Designing a minibinder against a DUF2299 protein

The target was an archaeal DUF2299 domain-containing protein.

Target sequence: MVKDKVEKWCSEEGILKEKVDDPNSEFNLVISFPDEAQVLNILQPKGKDYVWIVSRTVVSSEHKERLKKKSAEELENFLWDLRFTLASRPTSFNLQISNGVLEGFTITYRIYSDGLNKHTLMQAIREVHKSRLIVLWKLIHATK

Starting binder sequence: QDLAEYFSGGNPEEALRVASSSESAYREDPDSEENRRELEEILEVLQDMLANQDLSRLSSINIAVAIMDIQDALFQ

All structures and effects described here were computed, and none was measured.

The first step was L58Q in binder helix 4, where the leucine rested against target D22. Under this edit, predicted binding was essentially unaffected, so the starting sequence remained the working design. The glutamine touched target V20 and hydrogen-bonded to target N28 and N41, while binder N62 lost contact with target N24. The new bonds may only have repaid the cost of taking polar groups out of water.

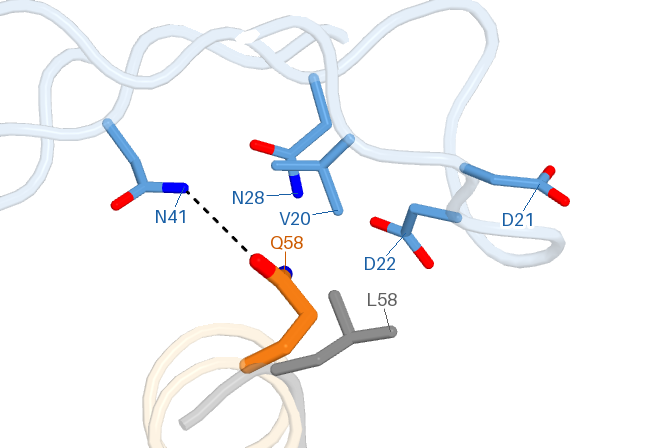
L58Q near target V20, D22, N28 and N41, with the old side chain gray, the new one orange and target residues blue. Throughout, dashed lines are the polar contacts of just the one model drawn; the text counts only contacts that most of the models share.

I61Q replaced a helix 4 isoleucine that lay against target N41 and V54. Compared with the working design, it produced far looser predicted binding and was dropped. The glutamine hydrogen-bonded to target N28 and N41 and touched target L43, but left V54, and binder R57 lost its bond to N41. This site probably needed nonpolar contact that hydrogen bonds could not replace.

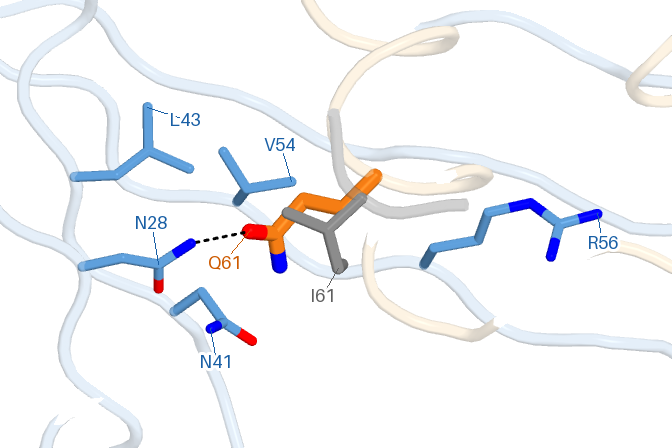
I61Q among target N28, N41, L43 and V54.

D72E lengthened a helix 4 side chain that formed a salt bridge with target R110. Following the edit, modelled binding was about the same, and D72 stayed. Glutamate made the same bridge, suggesting that either length could deliver the charge.

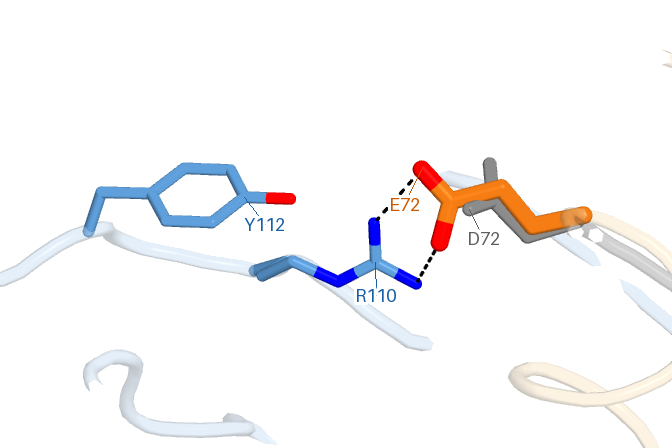
D72E beside target R110 and Y112.

Next came N52H in helix 3, where the asparagine hydrogen-bonded to target S98. The variant was predicted to bind about as well as the working design and was set aside. Histidine kept the bond and also leaned on S98, apparently adding little.

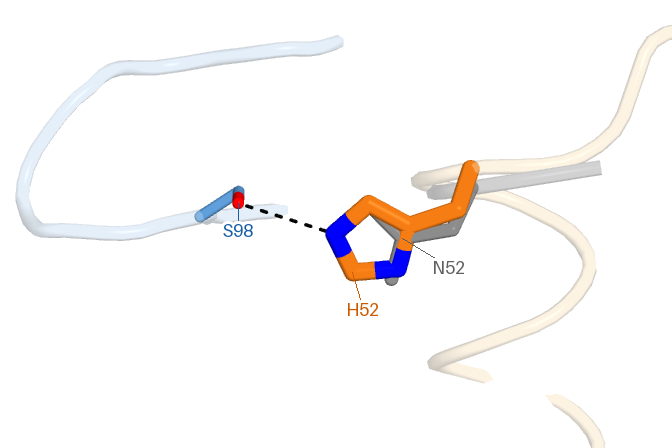
N52H beside target S98.

I61V trimmed a carbon from the isoleucine touching target N41 and V54. Predicted affinity held, and I61 was retained. Valine reached both partners, although binder S60 lost contact with target R56. Set beside the glutamine result, this suggested that a branched, nonpolar side chain mattered more than its exact size.

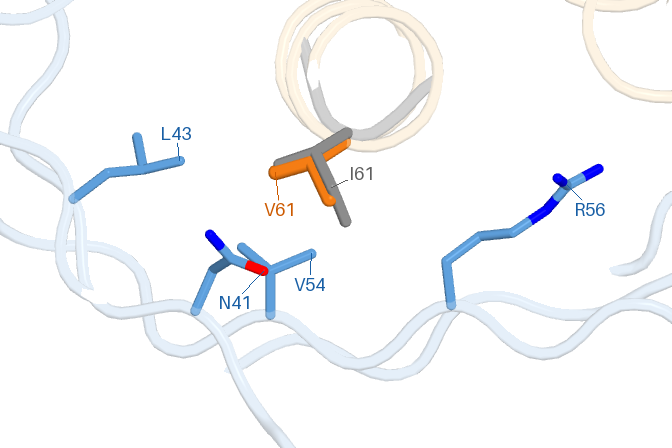
I61V near target N41, L43, V54 and R56.

L50G removed a helix 3 side chain that lay against target R56 and Q96, at a position whose backbone hydrogen-bonded to R56. Under this edit, computed binding was worse, so leucine stayed. Glycine hardly reached either partner. Binder V65 and M68 also lost contact with target V54 and T108 respectively, though M68 picked up target N94. Lost packing and a more flexible helix were both plausible causes.

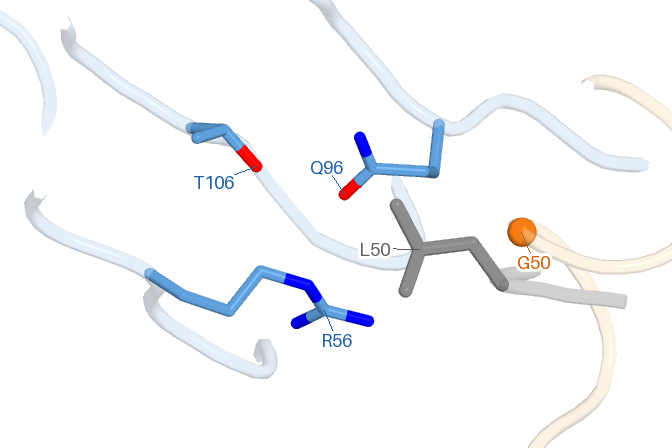
L50G near target R56, Q96 and T106.

A51K put lysine in place of a helix 3 alanine that only grazed target Q96 and E103. It produced predicted binding equivalent to the working design's and was not kept. The lysine lay along Q96 and hydrogen-bonded to the backbone of target I97, gains perhaps offset by the cost of pinning down a flexible, charged chain.

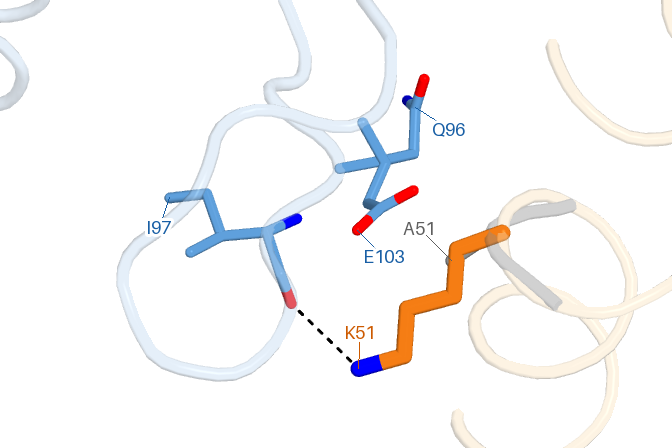
A51K near target Q96, I97 and E103.

D69E extended a helix 4 aspartate that hydrogen-bonded to target Y50, touched target W52 and formed a salt bridge with target R110. Following the edit, predicted binding was enhanced, and this variant became the working design. Glutamate kept those interactions and added a hydrogen bond to W52 and packing against Y50, although binder V65 lost contact with target V54. The extra methylene probably let the acid settle against both aromatic residues while still reaching the arginine.

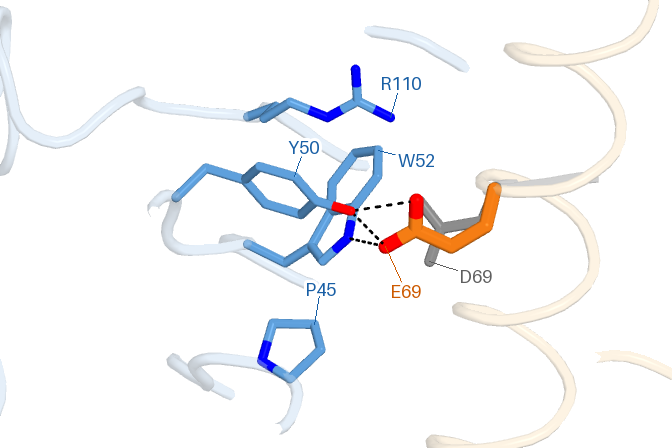
D69E among target P45, Y50, W52 and R110.

N62S shortened a helix 4 asparagine that hydrogen-bonded to target D22 and touched target N24, both loop residues. Versus the working design, it was predicted to bind about equally well, and N62 stayed. Serine scarcely reached either partner, so those contacts seemed dispensable.

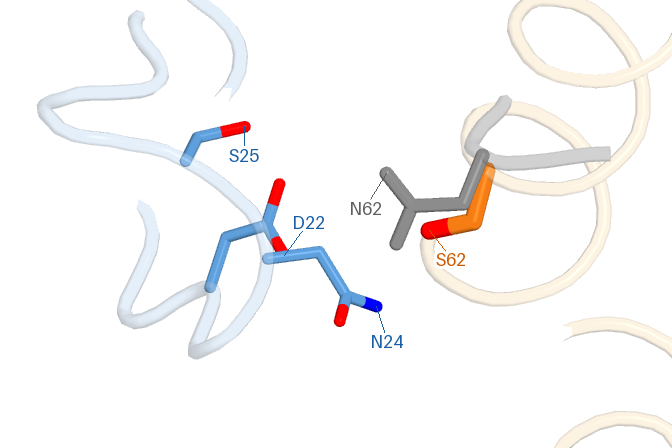
N62S near target D22, N24 and S25.

A51I changed the helix 3 alanine, which by now sat against target Q96. As a result, predicted affinity increased, and I51 joined E69 in the working design. Isoleucine also rested on Q96. Binder Q47 and Q71 gained hydrogen bonds to the backbone of target L95 and F93 respectively, binder V65 regained target V54, and binder N52 lost its bond to target S98. Stiffer and more hydrophobic than lysine, isoleucine may have seated the helices better along this target strand.

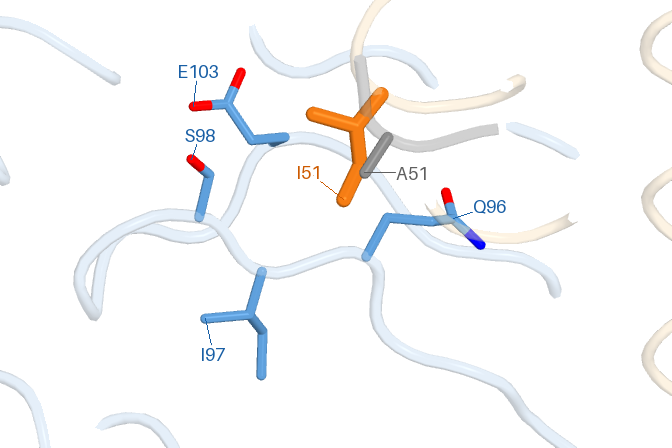
A51I near target Q96, I97, S98 and E103.

R57S replaced a helix 4 arginine that hydrogen-bonded to target N41. Under this edit, modelled binding was essentially unaffected, and arginine stayed. Serine made no lasting contact with the target, which suggested that the bond contributed little.

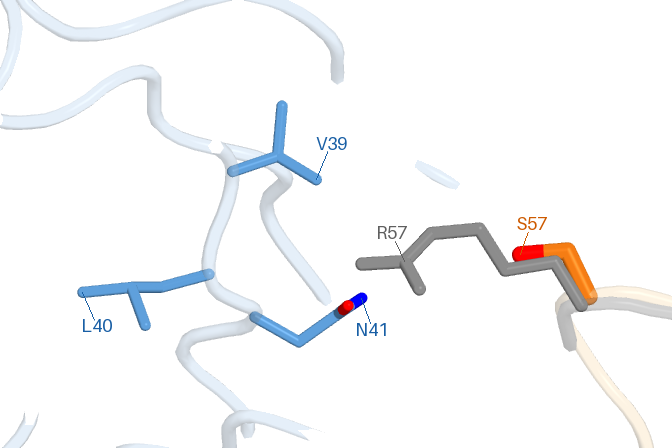
R57S near target V39, L40 and N41.

N62F put an aromatic ring where asparagine met target D22 and N24. Compared with the working design, it produced looser predicted binding and was dropped. Phenylalanine pressed against D22 without the hydrogen bond or the N24 contact, and binder L58 lost its own contact with D22. Since serine had been tolerated, the likelier problem was nonpolar bulk beside an acidic loop.

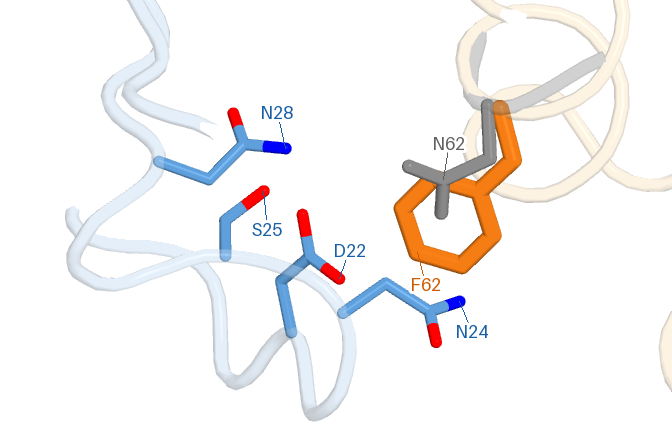
N62F near target D22, N24, S25 and N28.

E13Q neutralized a helix 2 glutamate that had hydrogen-bonded to target N24 at the start but no longer held a consistent contact. Following the edit, computed binding was practically unaltered, and E13 stayed. Glutamine formed a bond to N24, which was probably too peripheral to matter.

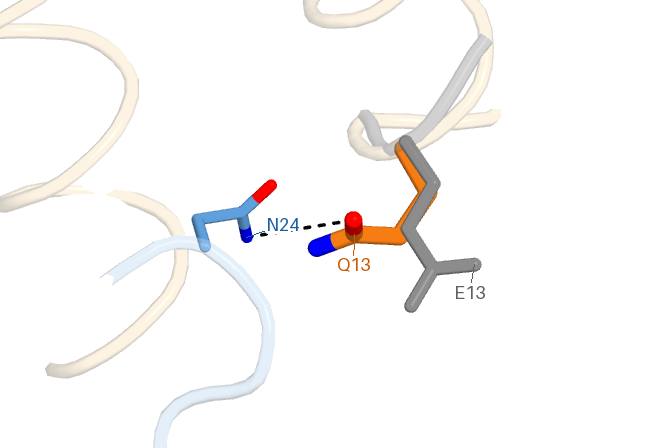
E13Q beside target N24.

D2A changed a loop residue near the binder's N terminus that had no regular partner on the target. It was predicted to bind about as well as the working design and was not carried forward. Alanine found no partner either, as expected away from the interface.

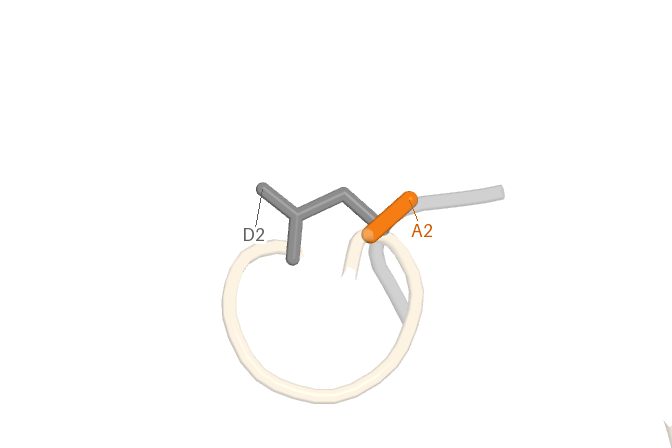
D2A, with no target residue close enough to draw.

A64L enlarged a helix 4 alanine that sat against target T106. As a result, predicted affinity fell sharply, and alanine stayed. Leucine touched target R56 as well as T106, and binder S60 gained a hydrogen bond to R56. However, binder Q47 lost its bonds to target N94 and the L95 backbone, and binder V65 came off target V54. The larger side chain probably acted as a wedge where the helix needed to lie close.

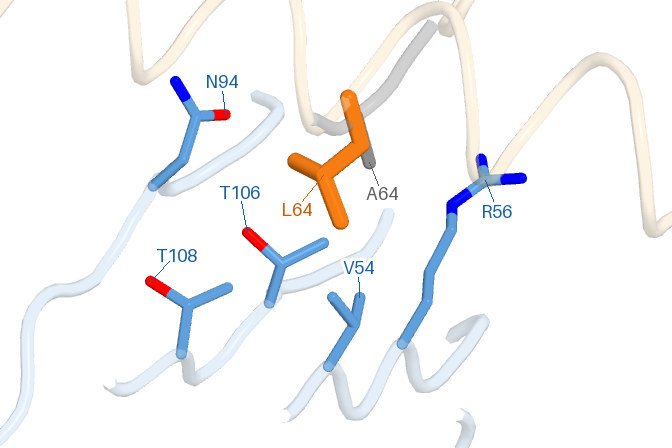
A64L among target V54, R56, N94, T106 and T108.

L16D placed an acid in helix 2, where leucine only brushed target N24. Under this edit, predicted binding was far worse, and the working design stood. The variant could not be placed reliably on the target, so no contacts explained the result. One possibility was that leucine helped hold the binder's helices together and a charge disturbed that fold.

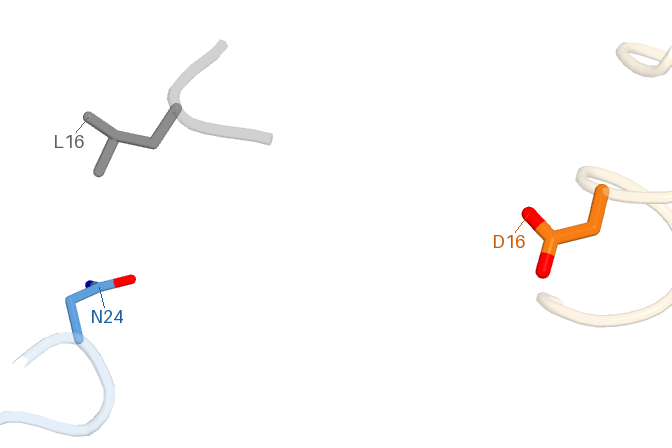
L16D laid onto the earlier design's pose, near target N24.

The best design overall was A51I/D69E, with a confidently modelled interface and far better predicted binding than the start.

Final binder sequence: QDLAEYFSGGNPEEALRVASSSESAYREDPDSEENRRELEEILEVLQDMLINQDLSRLSSINIAVAIMEIQDALFQ

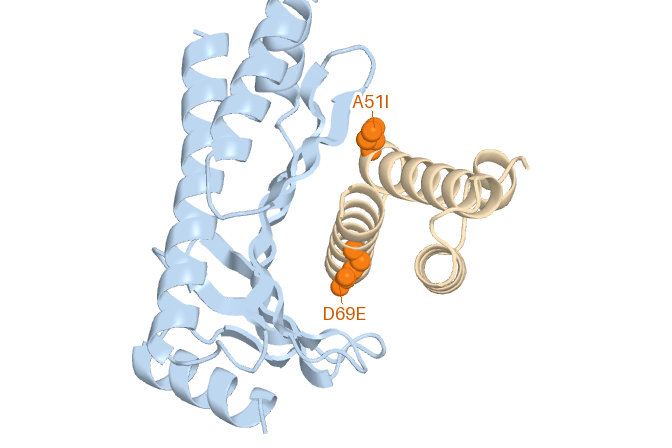
The final complex, with the target pale blue, the binder pale orange and the A51I/D69E side chains as orange spheres.

The predictions favored a binder that laid helices 3 and 4 closely across the target's strands. On the binder, that meant leucine at 50 against target R56 and Q96, isoleucine at 51 against Q96, isoleucine or valine at 61 over target V54, and a small residue at 64 against target T106. Glutamate was preferred at 69, where it reached target Y50, W52 and R110, while either acid served at 72. Binder V65 and M68 supplied nonpolar contact around target W52, and binder Q47 and Q71 bonded to the target strand from F93 to L95, though none of these was edited.

The predictions disfavored glutamine at binder position 61, glycine at 50, bulky nonpolar side chains at 62 or 64, and an acid at 16. Extra hydrogen bonds from positions 13, 51 or 58 brought no clear predicted gain. The favored edits were modest extensions that built on contacts already in place.